# Shaping a minibinder for the quinol monooxygenase YgiN

The target is the quinol monooxygenase YgiN from Burkholderiaceae. Its binding site combines a helical stretch, a short loop and neighbouring strands, with hydrophobic side chains among polar and charged ones.

Target sequence: MQAKIAVIGTLRISPQQVRKVIPHLRTLIEASRLHEGCIAYDVAEDCFEPGVIRVSEIWNDRECLESHISHPDVQPWHAALRSFDVLESRYVVLEVSGANVI

Starting binder, 88 residues: HDVLDDVEDDELDEAIGFLLYLAMYGVPGLPRAEKNAFFRRARAAKTPAEKRALARDMVRARRKTMSPAELERIQREFLRGYRAEKAQ

This is the structural model for those sequences.
Amino acid sequence: MQAKIAVIGTLRISPQQVRKVIPHLRTLIEASRLHEGCIAYDVAEDCFEPGVIRVSEIWNDRECLESHISHPDVQPWHAALRSFDVLESRYVVLEVSGANVI
Amino acid sequence: HDVLDDVEDDELDEAIGFLLYLAMYGVPGLPRAEKNAFFRRARAAKTPAEKRALARDMVRARRKTMSPAELERIQREFLRGYRAEKAQ
Repeated sequence: MQAKIAVIGTLRISPQQVRKVIPHLRTLIEASRLHEGCIAYDVAEDCFEPGVIRVSEIWNDRECLESHISHPDVQPWHAALRSFDVLESRYVVLEVSGANVI
Repeated sequence: HDVLDDVEDDELDEAIGFLLYLAMYGVPGLPRAEKNAFFRRARAAKTPAEKRALARDMVRARRKTMSPAELERIQREFLRGYRAEKAQ
């Protein structure tokens, strides 16, 4: 299997809100992993920077990522994005010639 | 025809959330200060007019990194999916 899209993301949320956002992130992760072409969708709290959340995604291709962004299952996360204090969003979308899951 | 003209007032909250999520992704991405301002405006917007202005600003910002035709297609796919889910 050869994936063409990797995403490396950072979200910084007010540290006081991290515990409340985690259930919403769990919902997003579980939905995203079932979306067509999702090879990986991983989220972790940074162990040194309060409020910083690291996101790693691998998709078969750009079309799969675009379908995920507009997928109805992501709508609960849209509501979370409107309501939580997102202080920073820094995402890098990498178009790669291929990646093998090991 | 602007896809935002097709969005009803009671659909603006979901459209804004979708546009925030779309704004997080990009090659190249939007400047950090601009994205942060969109998140702050989304929390502060109360009236349909404020929400519609925000959505239009987010679409305008995204057009710097995505062709108008591709952006319109993604927006229409989102709106179709949202309306179908809401009808259930």

Every structure and outcome here is a computed view of the interface, not a laboratory measurement. Each candidate is made from, and compared with, the working design, meaning the best so far.

## 1. Met24 and Asn36

Q: What happens with serine in place of the binder's Met24 and arginine in place of Asn36?

A: The pair is predicted to boost binding. In helix 1, Met24 rests against target Leu11, Leu81 and Tyr91. Serine instead hydrogen-bonds to target Ser89, while its backbone and that of binder Gly26 bond to target Tyr91. In helix 2, Arg36 touches target Leu87 but loses asparagine's hydrogen bond there. A smaller residue 24 may let the backbones pair, though neither replacement is tested alone. Both enter the working design.

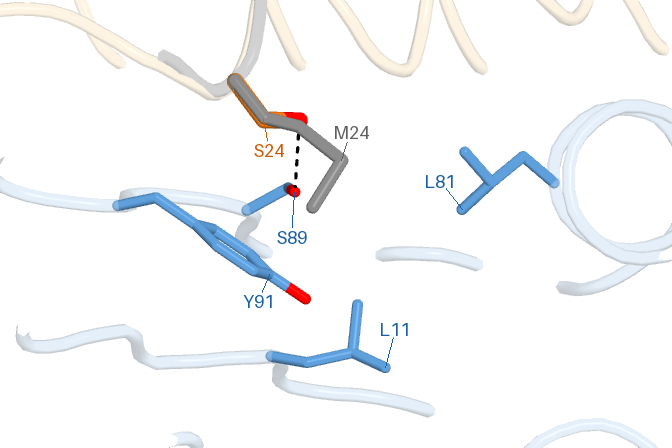
Serine (orange) in place of Met24 (gray), with target Leu11, Leu81, Ser89 and Tyr91 (blue). Dashes in these pictures mark polar contacts in a single prediction; the description keeps to bonds found in a majority of the models.

## 2. Ser24, Val27 and Arg43

Q: What about valine in place of Ser24, alanine in place of Val27 and tryptophan in place of Arg43?

A: Predicted binding diminishes sharply. The original residues hold the target's strand at Ser89 and Tyr91 to Val93, and its loop around Asp85. The candidate cannot be placed reliably, so no individual cause can be traced.

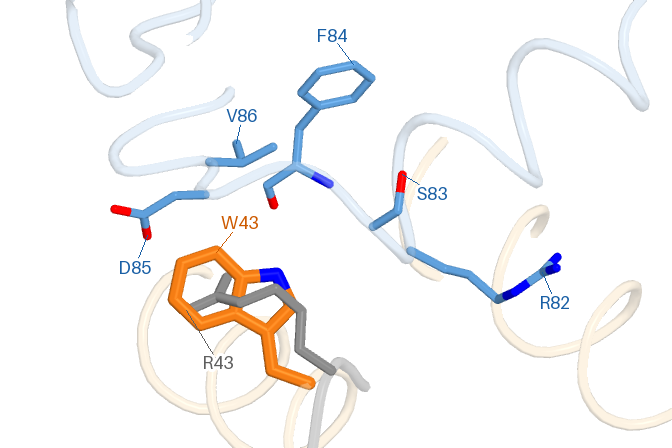
Tryptophan in place of Arg43, overlaid on the earlier design's pose beside target Arg82 to Val86.

## 3. Val27

Q: How does arginine in place of Val27 fare?

A: It is predicted to diminish binding greatly. Valine, in the loop after helix 1, lies against target Val92 and Val93. Arginine finds no stable partner, and binder Tyr25 loses target Val93. In this setting, hydrophobic contact seems to be surrendered for little return.

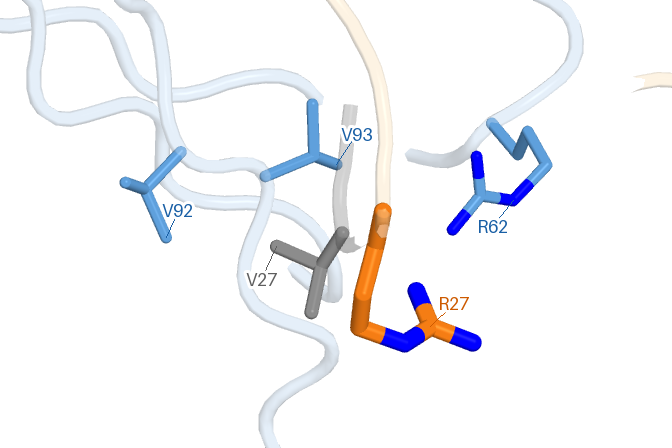
Arginine in place of Val27, near target Arg62, Val92 and Val93.

## 4. Tyr21

Q: What does arginine in place of Tyr21 do?

A: A large loss of binding is predicted. This helix 1 tyrosine nestles among target His68, Ile69, Val74, Trp77, His78 and Leu81. Arginine keeps a hydrogen bond to target His68, but loses another to Tyr41 and the contacts with Ile69 and Val74. The pocket probably suits a ring better than a flexible, charged chain.

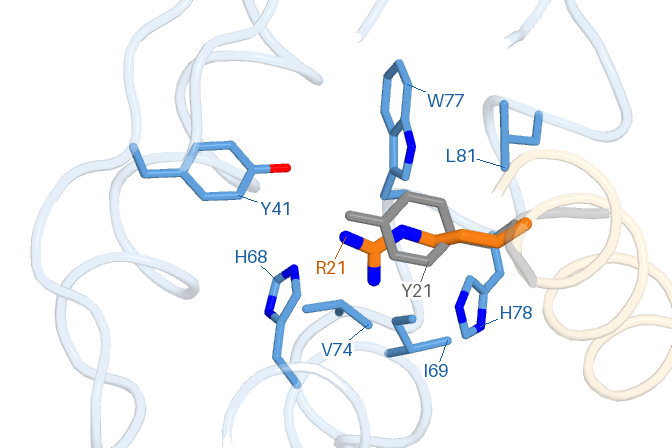
Arginine in place of Tyr21, among target Tyr41, His68, Ile69 and Trp77.

## 5. Gly81

Q: Does asparagine in place of Gly81 matter?

A: Predicted binding stays about level. Glycine, in helix 4, only grazes target Pro72 and Gln75. Asparagine leans on that proline and hydrogen-bonds to the target's Ser70 backbone, perhaps merely replacing bonds to water. The working design keeps glycine.

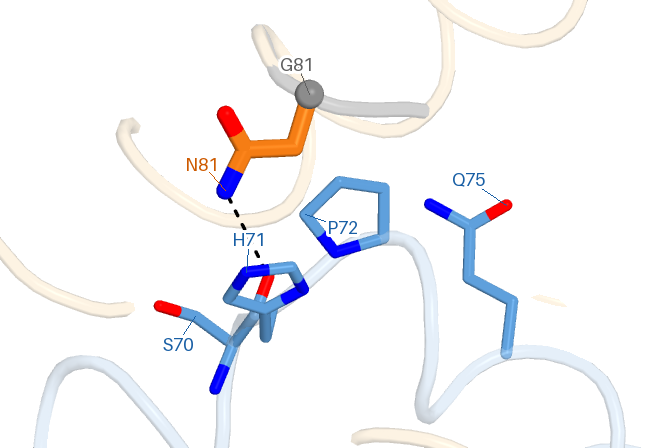
Asparagine in place of Gly81, beside target Ser70, Pro72 and Gln75.

## 6. Leu20, Tyr25 and Lys35

Q: What follows from methionine in place of Leu20, leucine in place of Tyr25 and arginine in place of Lys35?

A: Together they are predicted to diminish binding severely, and no dependable arrangement emerges. Leu20 normally meets target Leu81 and Arg82, and Lys35 bonds to target Ser89. Tyr25 fills a hydrophobic patch and hydrogen-bonds to target Glu57, which leucine's side chain cannot do. That may contribute, but the effects cannot be separated.

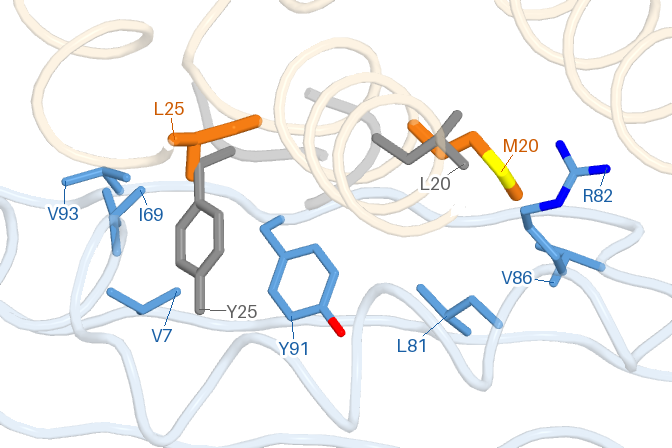
Leucine in place of Tyr25 and methionine in place of Leu20, near target Ile69, Leu81 and Tyr91.

## 7. Glu70

Q: What comes of lysine in place of Glu70?

A: Little change in binding is expected. The helix 4 glutamate sits near the target's negative Glu66. Lysine forms a salt bridge there but approaches the target's positive Arg62, apparently exchanging one repulsion for another. It is not kept.

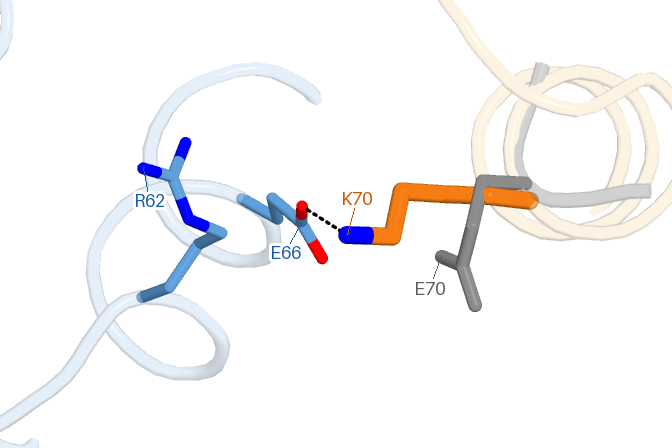
Lysine in place of Glu70, with target Arg62 and Glu66.

## 8. Leu22 and Glu85

Q: How about methionine in place of Leu22 and aspartate in place of Glu85?

A: Modelled binding falls steeply. Leucine in helix 1 presses on target Ile69, which methionine hardly reaches, while aspartate in helix 4 preserves contact with target Pro72. Binder Tyr25 and Val27 also lose target Val93, suggesting that the pair loosens the surrounding fit.

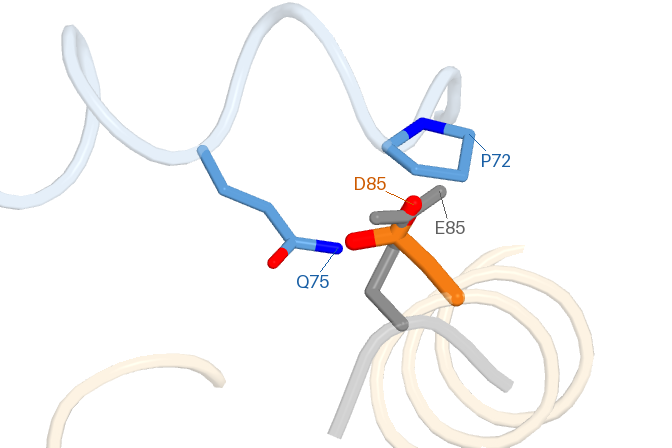
Aspartate in place of Glu85, near target Pro72 and Gln75.

## 9. Phe18, Arg43 and Glu70

Q: What happens with methionine in place of Phe18, histidine in place of Arg43 and leucine in place of Glu70?

A: This candidate is predicted to diminish binding greatly. Phe18 in helix 1 spans target Ile69, Ser70 and His78, while methionine retains only the last. Histidine trades contacts with target Ser83 to Asp85 for a bond to the Arg82 backbone, and leucine touches target Glu66. Lost aromatic coverage is one possible cause among several.

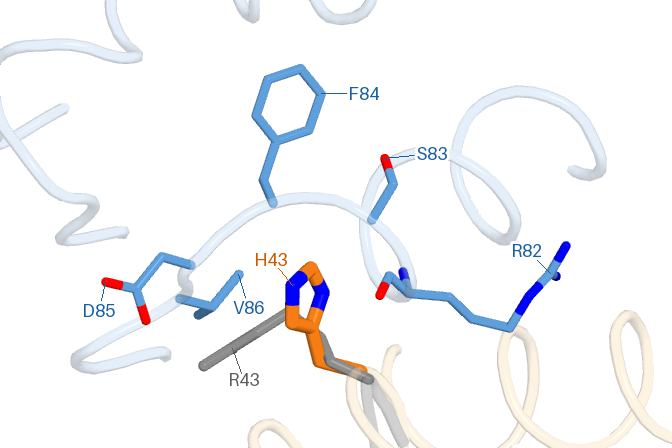
Histidine in place of Arg43, alongside target Arg82 to Val86.

## 10. Ile16

Q: And arginine in place of Ile16?

A: Binding is predicted to be far weaker. Isoleucine in helix 1 lies against target Arg82, so an added positive charge might be repelled. Without a trustworthy structure for the candidate, this remains a guess.

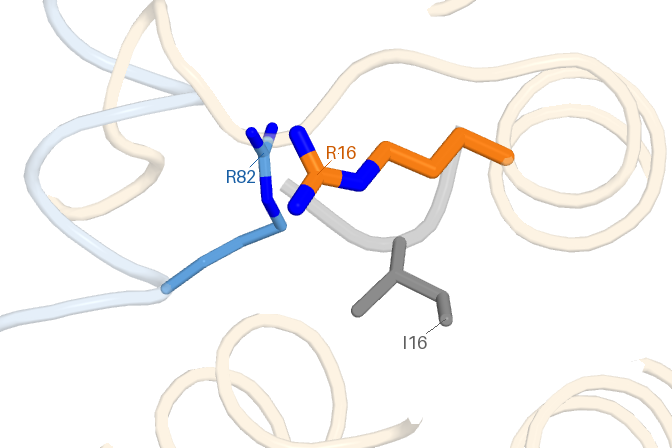
Arginine in place of Ile16, overlaid on the earlier design's pose beside target Arg82.

## 11. Tyr21, Phe78 and Gly81

Q: What about histidine in place of both Tyr21 and Phe78, with asparagine in place of Gly81?

A: The combination is predicted to boost binding. His21 keeps a ring against target Ile69, Trp77 and Leu81, and hydrogen-bonds to target His78 instead of Tyr41 and His68. In helix 4, binder residue 78 shifts from target His78 to Ser70, whose backbone bonds to binder Asn81. Asparagine alone makes little difference, so one or both histidines probably matter. All three carry forward.

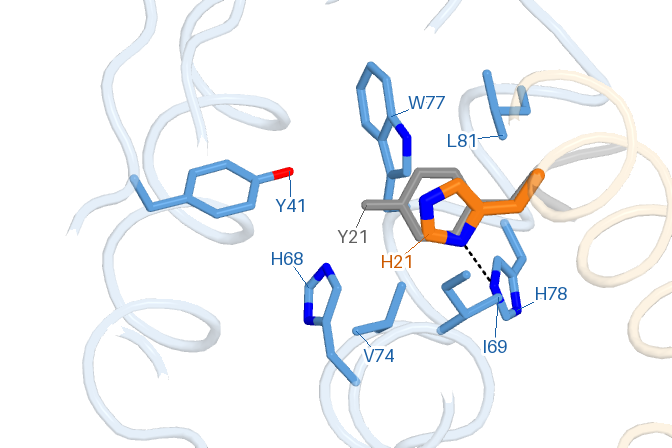
Histidine in place of Tyr21, among target Ile69, Trp77, His78 and Leu81.

## 12. Arg43

Q: What does tyrosine in place of Arg43 change?

A: Predicted binding holds roughly steady. Tyrosine in helix 2 covers target Ser83 to Asp85, without arginine's salt bridge to Asp85 or hydrogen bond to Phe84. Binder Arg36 takes over the salt bridge, which may compensate. Arg43 stays.

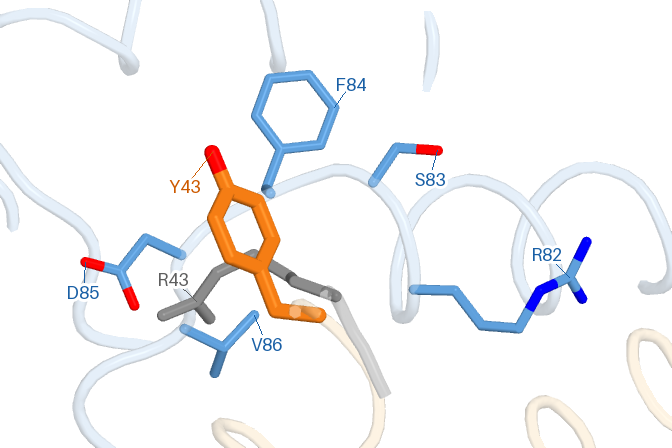
Tyrosine in place of Arg43, beside target Ser83, Phe84 and Asp85.

## 13. Val27

Q: How does arginine in place of Val27 fare in the current working design?

A: Here it is predicted to boost binding. Arginine gives up target Val92 but keeps Val93 and forms a salt bridge with Glu95, despite the target's nearby Arg62. Candidate 3 lacks this bridge, so the three replacements adopted since may help arginine reach a partner. Arg27 joins the working design.

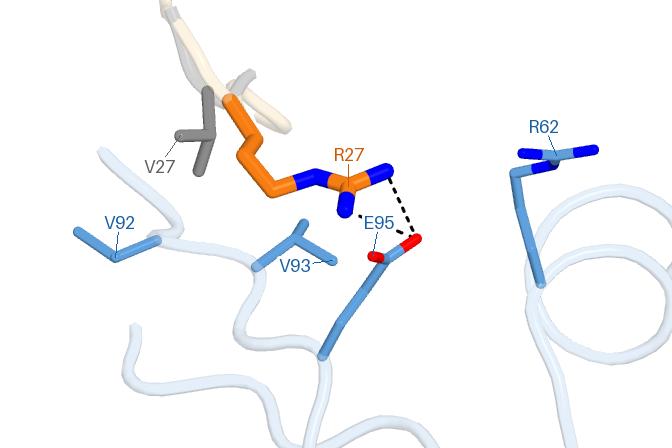
Arginine in place of Val27, with target Arg62, Val93 and Glu95.

## 14. Asp13, Arg32 and Glu77

Q: What results from tryptophan in place of both Asp13 and Arg32, plus asparagine in place of Glu77?

A: They are predicted to diminish binding. Trp13 preserves contact with target Arg82, and Asn77 hydrogen-bonds to target Ser70, which glutamate simply touches. In helix 2, Trp32 spreads over target Leu87 to Ser89 but forfeits the salt bridge to Glu88, while binder Lys35 loses its hydrogen bond. These polar losses may outweigh the extra contact.

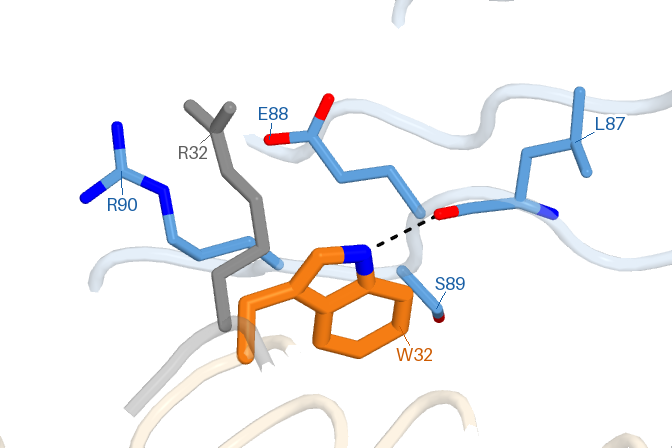
Tryptophan in place of Arg32, along target Leu87 to Arg90.

## 15. Lys35 and Tyr82

Q: What about arginine in place of both Lys35 and Tyr82?

A: Computed binding drops sharply. Arg35 in helix 2 still bonds to the target's Ser89 backbone, and the helix 4 arginine hydrogen-bonds to target Gln75, where tyrosine rests. The contacts do not explain so large a loss.

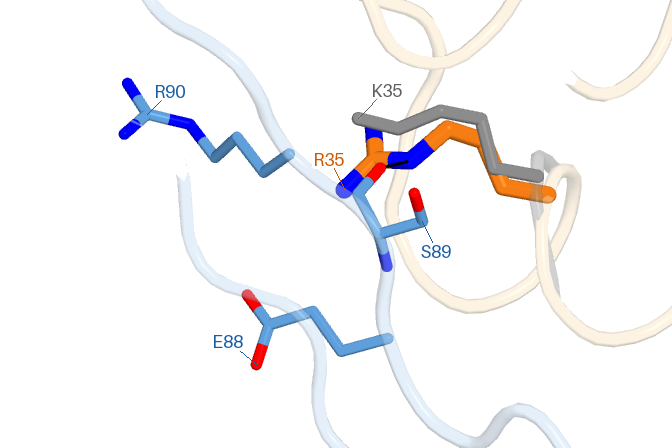
Arginine in place of Lys35, near target Glu88, Ser89 and Arg90.

## 16. Arg36

Q: Does aspartate in place of Arg36 make a difference?

A: It is predicted to diminish binding. Both side chains only brush target Leu87, but aspartate also brings negative charge near target Glu88. Repulsion is plausible, though such faint contacts are thin evidence.

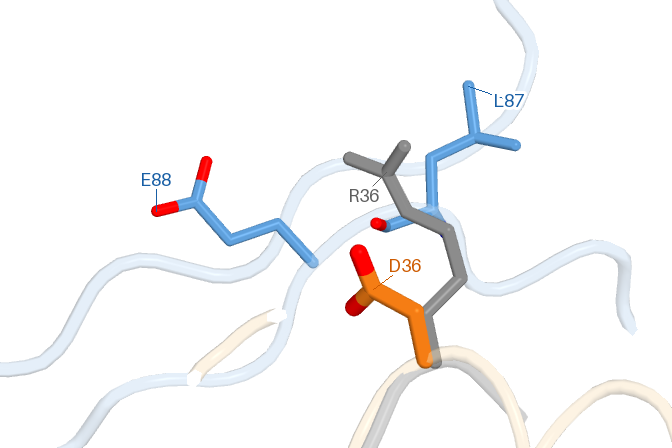
Aspartate in place of Arg36, beside target Leu87 and Glu88.

## 17. Gly17 and Phe39

Q: What happens with serine in place of Gly17 and isoleucine in place of Phe39?

A: Much weaker binding is predicted. Serine adds a hydrogen bond to target Arg82, which glycine only skims, yet binder Ile16 and Leu20 lose that residue. Phe39 in helix 2 covers target Leu81, Val86 and Ser89, while isoleucine reaches only Val86. Crowding along helix 1 and the missing ring could both contribute.

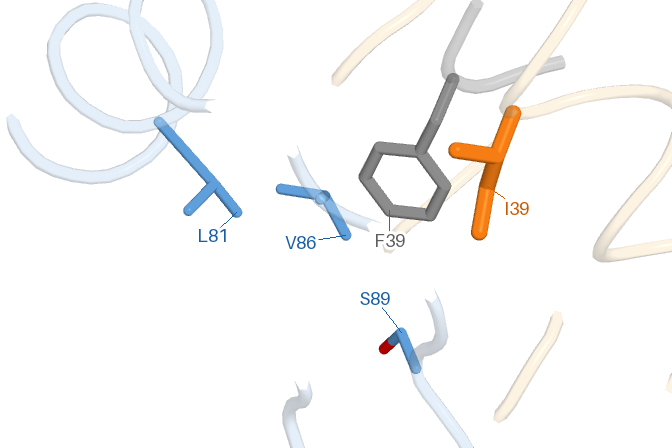
Isoleucine in place of Phe39, with target Leu81, Val86 and Ser89.

## What this target wants

Candidate 13 is the best overall, with a confidently modelled interface and far better predicted binding than the start. It carries His21, Ser24, Arg27, Arg36, His78 and Asn81.

Final sequence: HDVLDDVEDDELDEAIGFLLHLASYGRPGLPRAEKRAFFRRARAAKTPAEKRALARDMVRARRKTMSPAELERIQREHLRNYRAEKAQ

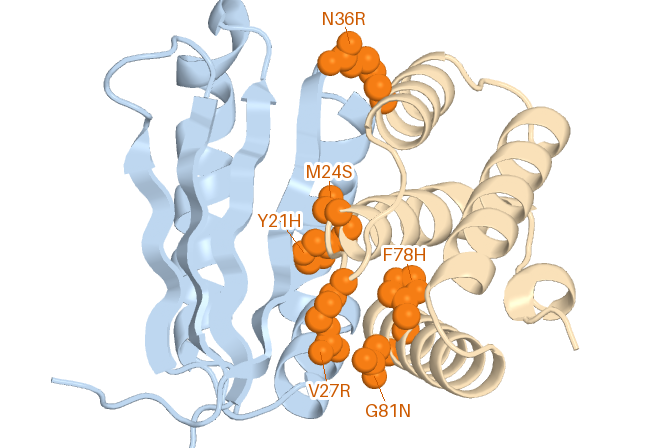
The final complex, with the target pale blue, the binder pale orange and side chains that differ from the start as orange spheres.

The predictions favor rings at binder positions 18, 21, 25 and 39, covering the target around Ile69, Trp77, Leu81 and Tyr91, supported by hydrophobic side chains at binder positions 16, 20 and 22. They also favor a small, polar residue at 24, where the binder's backbone pairs with the target's strand. Apart from positions 16 and 21, these preferences rest on grouped replacements.

At the edges, the predictions favor arginine at 27 provided it reaches target Glu95, and accept arginine or tyrosine at 43 and either charge at 70. They argue against arginine at 16 or 21, aspartate at 36 and, more tentatively, anything larger than glycine at 17.